# Mutating a nanobody against a carrier domain-containing protein

The target is a carrier domain-containing protein from the PVC group of bacteria.

Target sequence: MDENIEQQIKEMIVERLFLKIKPQDMENDKGLIDVYGIDSFNIMEIVVGLEELYGITIKPGEFKLSNFKTVGTIAEFVRSKKK

Starting nanobody, numbered sequentially along the chain: QVQLVESGGGSVQPGGSLRLSCVVSGYTSNLHAVGWFRQVPGKGLEWVSGIYVRSGSAYYADSVKGRFTISQDNAKNTVYLQMNSLKPEDTAMYYCAALWIFPELDLMLYYWGKGTQVTVSS

Co-folded model of the target and the binder:
């Protein structure tokens, strides 16, 4: 339904983490930690951001470390929760 | 089973200080990070500060930088938030959250405390 989930996630991440890049310059398949310098400490911020953005509840253990790798893998997680 | 217990909240006048504590109990191995968030009723959670347990690296939201200091006592599994120069806009329920990462299991666990109220008013 919303074909822009990846873009929404990029905008949320850049805003919440105060990144010095534009959301449009983030790539869906690049590592958040090793390319964009987003550390795993920011996981709690991203989970809160996803819950607020999509009105969902994410239980402990549901958002996997592999979901945190890239914008693409976060988007896959979001699509699975919206079903 | 993991529990996070916040303490140290209370009422102070503007310019005052408080020190919050977050004690992590139950399972403490591989604790990756502890953070503080705050919430005013009817608003979303706002990240305040966080610390990486292994490295001790500390981070702050711009709104509290220079006034708040996060620190840890790993022997007691406790993280502290020293809040100085408090302002009325710092009034909120303060929650600690803790994160564990287990890469071999593709698993992240995060838990929230129940919160401690901080009220700054004249």

All structures and binding effects here are computed estimates that only experiments could confirm.

Round 1. The nanobody takes isoleucine in place of Leu107, in its CDR3 loop, and predicted affinity is about the same. Leucine only grazes the target's Gly61 and Leu65, and isoleucine makes no lasting contact. Nearby, the nanobody's Met108 loses a backbone hydrogen bond to target Gly61, while its Tyr52 gains contact with target Ser40. The starting design remains the incumbent, the best design so far.

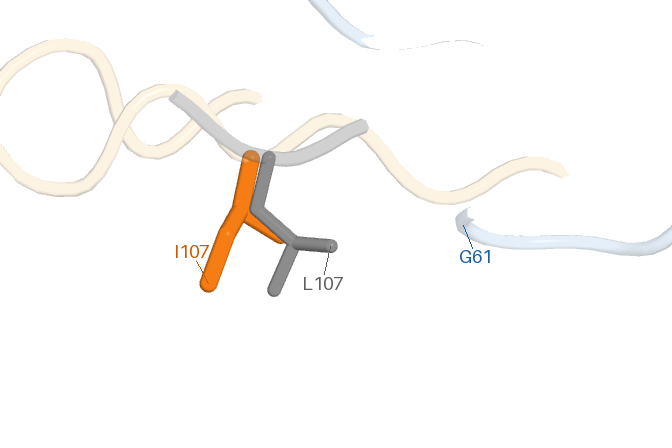
Isoleucine in place of Leu107 beside target Gly61, with the old side chain gray, the new one orange and target residues blue. The close-ups each come from a single predicted structure, whose polar contacts are dashed; only those that persist from model to model count as bonds in the text.

Round 2. With asparagine in place of Met108 in CDR3, predicted affinity is lower. Methionine lies against the target's Ile43, Phe63, Lys64 and Leu65, a largely hydrophobic patch. The variant cannot be placed on the target with confidence, plausibly because a short, polar amide covers that patch poorly. Met108 stays.

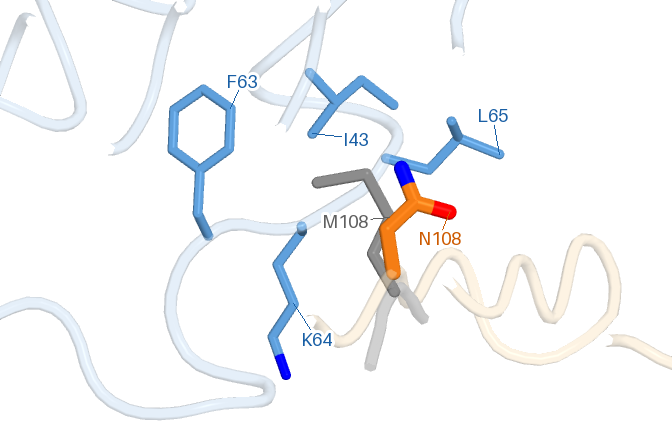
Asparagine in place of Met108, overlaid on the incumbent's pose, with target Ile43, Phe63, Lys64 and Leu65.

Round 3. Tyrosine in place of Asp106, also in CDR3, gives lower predicted affinity. The aspartate hydrogen-bonds to the backbone of target Leu65 and Ser66, and to the Ser66 side chain. No reliable complex emerges with tyrosine, whose long ring probably cannot reproduce the geometry of such a compact acceptor. The mutation is dropped.

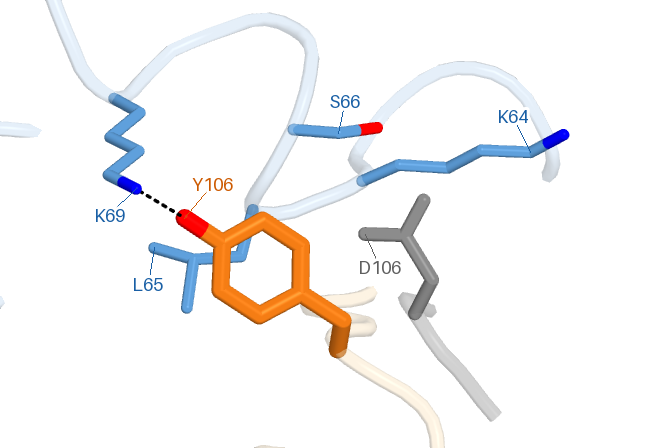
Tyrosine in place of Asp106, with target Lys64, Leu65, Ser66 and Lys69.

Round 4. CDR2 receives methionine in place of Ile51, and predicted affinity hardly moves. Either side chain only brushes the target's Phe41, so this hydrophobic exchange has little to alter at the interface. The nanobody's framework Trp47 loses its contact with Phe41, at no evident cost. The incumbent stands.

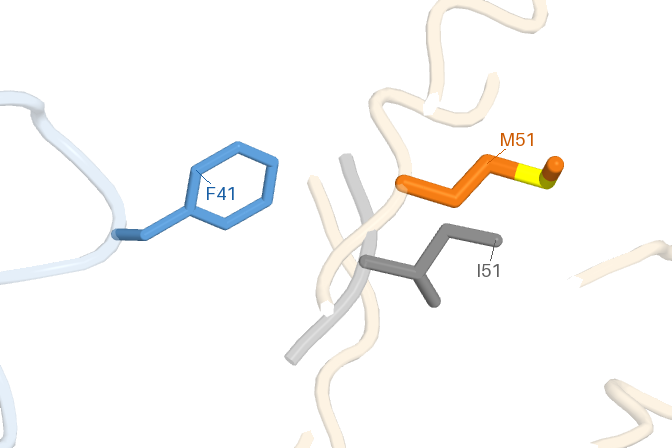
Methionine in place of Ile51, near target Phe41.

Round 5. Asparagine in place of Asp106 leaves predicted affinity essentially unchanged. The amide keeps the hydrogen bonds to target Leu65 and Ser66, though it no longer packs against the serine. Elsewhere, the nanobody's Leu45 gains a backbone hydrogen bond to target Arg16, while Trp47 loses its contact with target Phe41 and Met108 its bond to target Gly61. Together with round 3, this suggests that size and hydrogen bonding matter more than charge at position 106. Aspartate is retained.

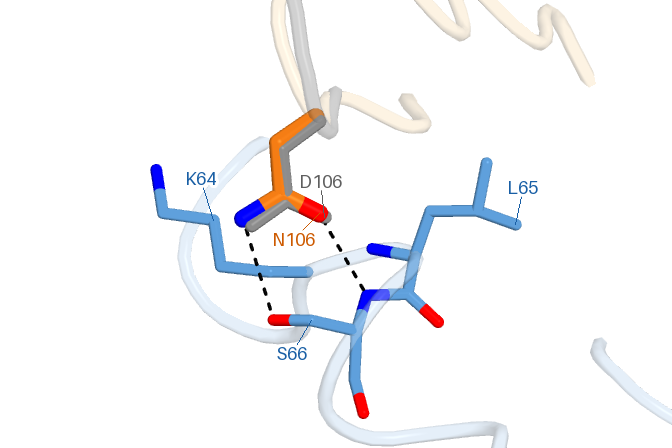
Asparagine in place of Asp106, with target Lys64, Leu65 and Ser66.

Round 6. The mutation is proline in place of Ile51, and predicted affinity comes out lower. Isoleucine's faint contact with target Phe41 does not explain why the modelled pose becomes uncertain. Since methionine is tolerated here, a likelier cause is the backbone: proline restricts its angles and lacks an amide hydrogen, which could distort the base of CDR2. Ile51 stays.

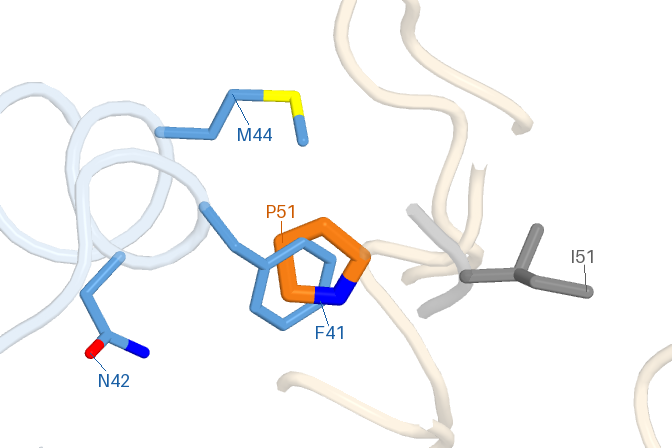
Proline in place of Ile51, overlaid on the incumbent's pose, with target Phe41, Asn42 and Met44.

Round 7. Three mutations come together: arginine in place of Tyr52 in CDR2, and in CDR3 leucine in place of Ile101 and isoleucine in place of Met108. Predicted affinity is higher. Tyrosine lies against the target's Asp39 and Phe41, hydrogen-bonding to both; arginine forms a salt bridge with Asp39 and still rests on Phe41. Ile108 preserves methionine's hydrophobic contacts and the backbone bond to target Gly61. Leu101 trades packing on target Leu65 for glancing contact with Ser40, Ile43 and Leu65. Charge pairing is an appealing explanation, but this round cannot separate the contributions. The triple mutant becomes the incumbent.

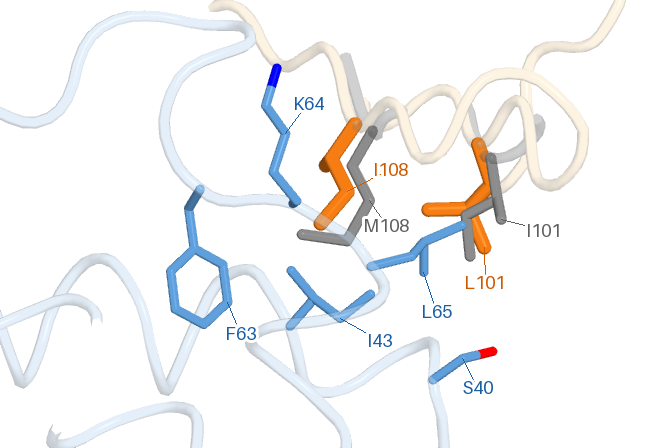
Isoleucine in place of Met108 and leucine in place of Ile101, with target Ser40, Ile43, Phe63, Lys64 and Leu65.

Round 8. Putting isoleucine back in place of Leu101 makes no clear difference to predicted affinity, although it packs more fully against target Ile43 and Leu65. The gain in round 7 therefore probably comes from the nanobody's Arg52, Ile108 or both. The incumbent keeps Leu101.

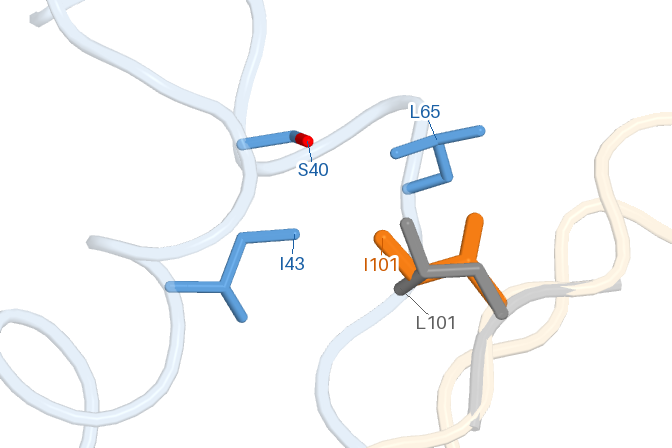
Isoleucine in place of Leu101, with target Ser40, Ile43 and Leu65.

Round 9. This variant has tryptophan in place of Gly50 in CDR2, with isoleucine in place of Tyr110 and methionine in place of Tyr111 in CDR3. Predicted affinity is far lower. In the incumbent, Gly50 sits just beside target Phe41, and Tyr111 skims target Pro60. Tyr110 covers the target's Met44, Val47 and Pro60 and hydrogen-bonds to the Ile58 backbone. The variant has no dependable pose. Crowding by tryptophan is plausible, but no single mutation can be blamed, and none is kept.

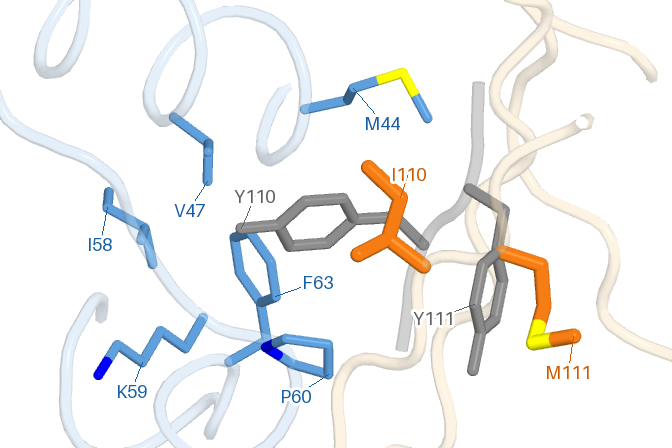
Isoleucine in place of Tyr110 and methionine in place of Tyr111, with target Met44, Val47, Ile58, Lys59, Pro60 and Phe63.

Round 10. CDR3 takes valine in place of Pro103, threonine in place of Ile108 and phenylalanine in place of Tyr110. The result is much lower predicted affinity, with no trustworthy complex. The variant removes a rigid proline that rests on target Leu65, brings a hydroxyl to the hydrophobic patch around target Ile43 and Phe63, and deletes the tyrosine hydroxyl. Threonine's polarity would echo round 2, but the effects are entangled. The incumbent is unchanged.

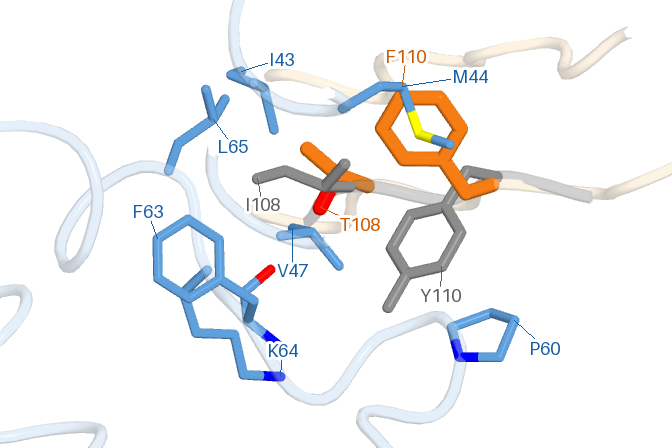
Phenylalanine in place of Tyr110 and threonine in place of Ile108, overlaid on the incumbent's pose, with target Ile43, Met44, Val47, Pro60, Phe63, Lys64 and Leu65.

Round 11. With glycine in place of Arg54 in CDR2, predicted affinity stays level. Neither residue contacts the target consistently, which probably explains why a large, charged side chain is dispensable here. Arg54 remains in the incumbent.

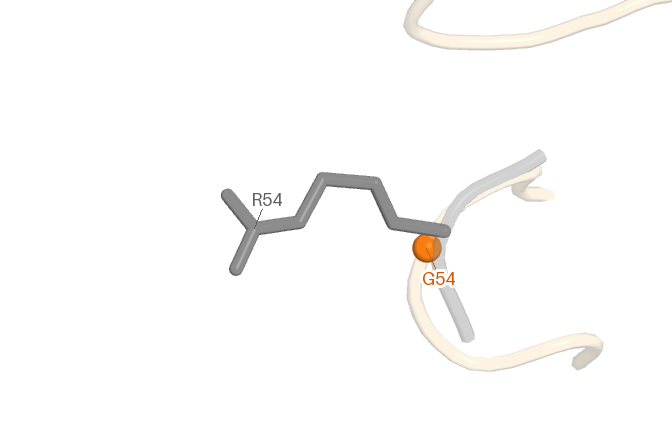
Glycine in place of Arg54, with no target residue near enough to draw.

Round 12. Tyrosine in place of Ile108 leads to far lower predicted affinity. Isoleucine fits against target Ile43, Phe63, Lys64 and Leu65, whereas the tyrosine variant settles into no convincing pose. A broad, rigid ring with a polar tip may not fit a site that accepts methionine and isoleucine. It is discarded.

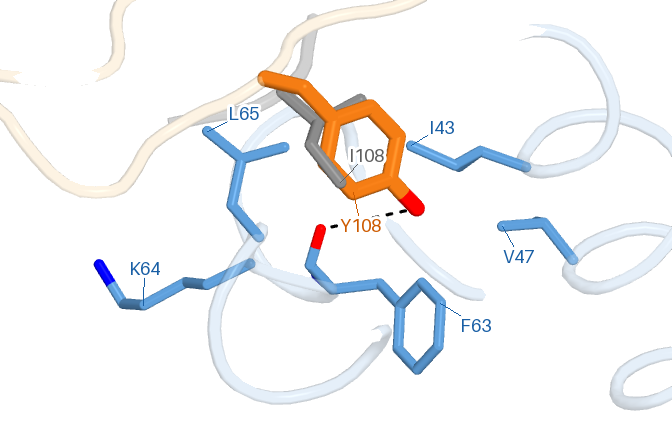
Tyrosine in place of Ile108, with target Ile43, Val47, Phe63, Lys64 and Leu65.

Round 13. Next come proline in place of Ala33 in CDR1, and phenylalanine in place of Leu99 and glycine in place of Pro103 in CDR3. Predicted affinity is much lower. The original residues lie against the target's Phe41, Met44 and Leu65, respectively, and the variant's placement is uncertain. A constrained CDR1, crowding near Met44 or a floppier CDR3 could each contribute. All three mutations are set aside.

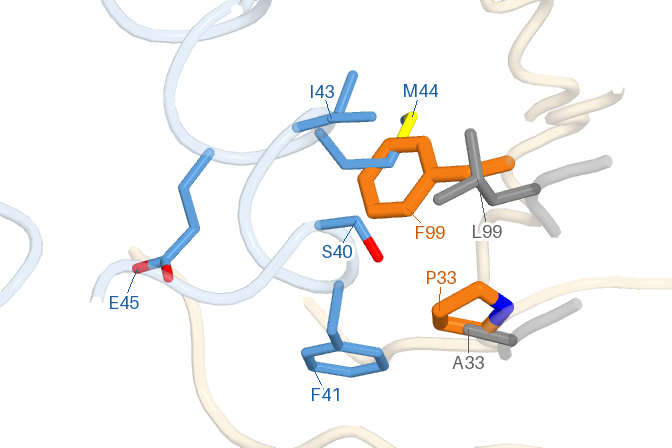
Phenylalanine in place of Leu99 and proline in place of Ala33, overlaid on the incumbent's pose, with target Ser40, Phe41, Ile43, Met44 and Glu45.

Round 14. Glutamine goes in place of Ile108, and predicted affinity is far lower, without a reliable model of the complex. Glutamine is about as long as the original methionine, so length alone seems insufficient. Burying its amide against target Ile43, Phe63 and Leu65 would probably strip away water without supplying replacement hydrogen bonds. Ile108 stays.

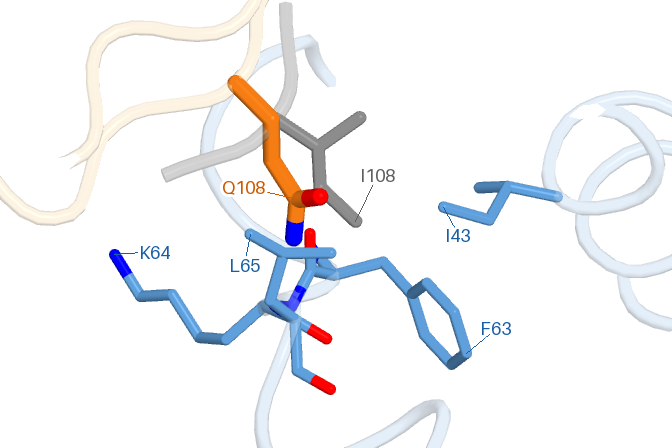
Glutamine in place of Ile108, overlaid on the incumbent's pose, with target Ile43, Phe63, Lys64 and Leu65.

Round 15. For serine in place of Gly35, at the end of CDR1, predicted affinity is far higher. Glycine has no steady contact with the target, and serine only just reaches target Phe41, too little to explain so large an effect. Serine may fill a small gap or steady the nanobody's binding face, since glycine leaves the backbone unusually flexible. This variant becomes the incumbent.

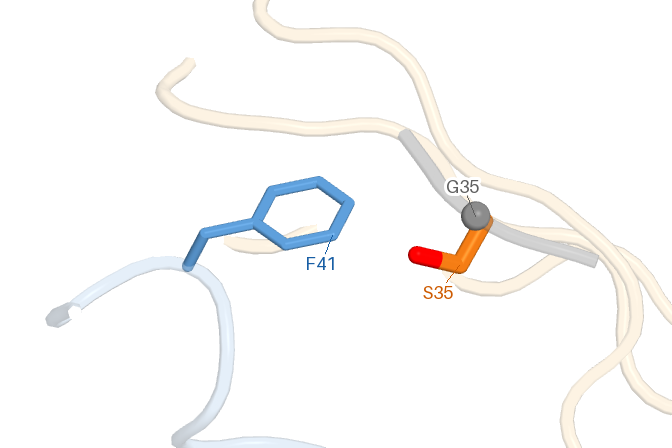
Serine in place of Gly35, near target Phe41.

Round 16. Leucine in place of Tyr110 yields higher predicted affinity. Leucine keeps the packing on target Met44 and Val47 but gives up the Pro60 contact and the hydrogen bond to the Ile58 backbone, so that bond is evidently dispensable. The nanobody's Ser35 now meets target Met44 as its Trp112 loses that contact, and its Asp106 gains contact with target Lys64. A smaller aliphatic side chain may let the surfaces settle together more closely. Leu110 joins the incumbent.

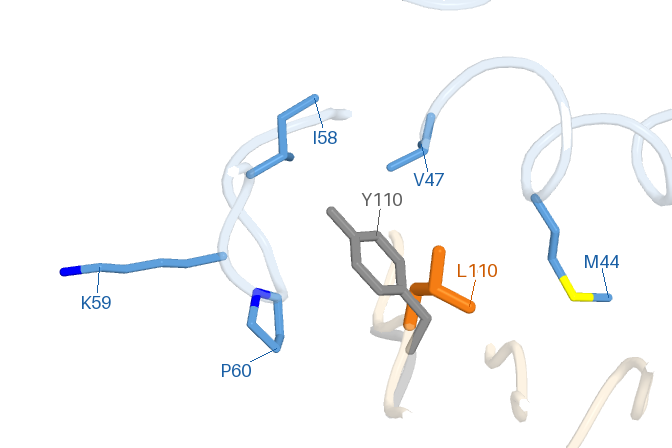
Leucine in place of Tyr110, with target Met44, Val47, Ile58, Lys59 and Pro60.

Round 17. When CDR3 carries histidine in place of Leu109, predicted affinity is lower. Both residues rest on target Pro60, so the contacts alone do not account for the difference. Leucine's nonpolar surface may suit the proline ring better than a polar imidazole does. Leu109 is retained.

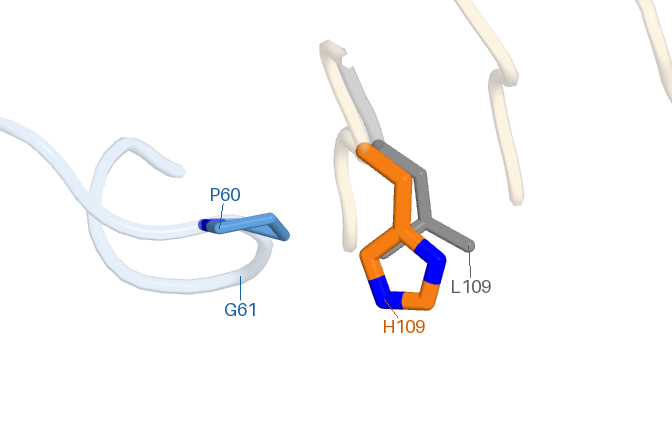
Histidine in place of Leu109, with target Pro60 and Gly61.

Round 18. Threonine in place of Ile51, asparagine in place of Asp106 and glycine in place of Leu109 together give much lower predicted affinity, and the pose is uncertain. Asparagine alone preserved the bonds to target Leu65 and Ser66 in round 5, although in an earlier design. That points tentatively to the other mutations: glycine removes the side chain covering target Pro60, and threonine makes a position with little target contact more polar. The incumbent holds.

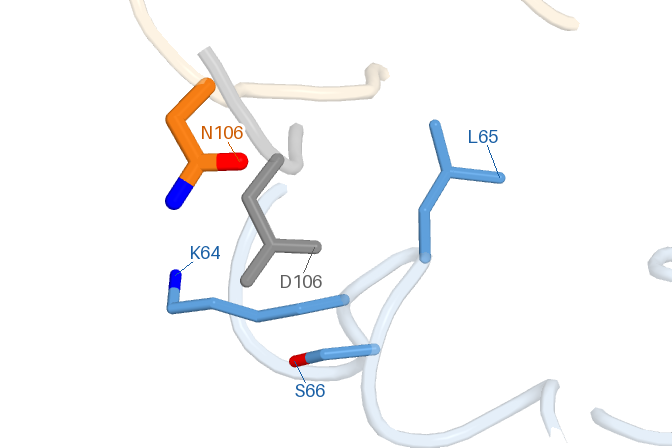
Asparagine in place of Asp106, overlaid on the incumbent's pose, with target Lys64, Leu65 and Ser66.

The best design overall comes from round 16 and carries Ser35, Arg52, Leu101, Ile108 and Leu110. Its predicted affinity is far higher than that of the starting nanobody, and its interface is modelled with confidence.

Final nanobody: QVQLVESGGGSVQPGGSLRLSCVVSGYTSNLHAVSWFRQVPGKGLEWVSGIRVRSGSAYYADSVKGRFTISQDNAKNTVYLQMNSLKPEDTAMYYCAALWLFPELDLILLYWGKGTQVTVSS

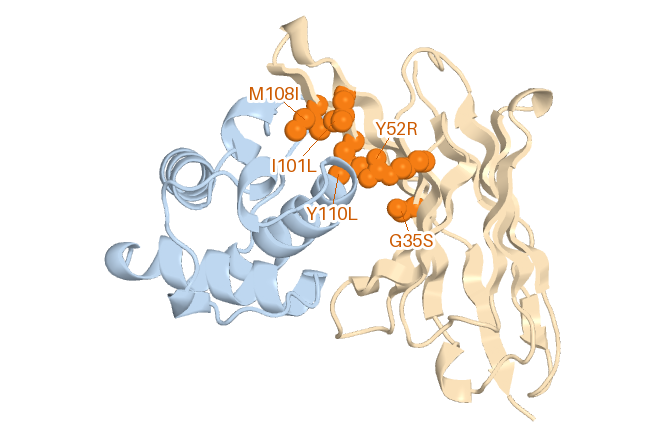
The whole final complex, with the target pale blue, the nanobody pale orange and the side chains that differ from the start as orange spheres.

Against this target, the predictions favor moderately sized aliphatic side chains over its hydrophobic helical surface and adjoining loop. Nanobody position 108 is the clearest case, taking isoleucine or methionine against target Ile43, Phe63, Lys64 and Leu65. Leucine is preferred to tyrosine at 110, over target Met44 and Val47, and to histidine at 109, over target Pro60. The nanobody's Ala33, Leu99 and Pro103 add packing, as do its framework residues Phe37, Leu45, Trp47 and Trp112, though none is tested alone.

The favored polar residues are specific: serine at nanobody position 35 beside target Met44, and aspartate or asparagine at 106 for hydrogen bonds to target Leu65 and Ser66. Arg52 pairs with target Asp39, though its own benefit is never isolated. Nanobody positions 54, 101 and 107 tolerate the substitutions tried. The predictions argue against amides or tyrosine at 108, tyrosine at 106 and proline at 51.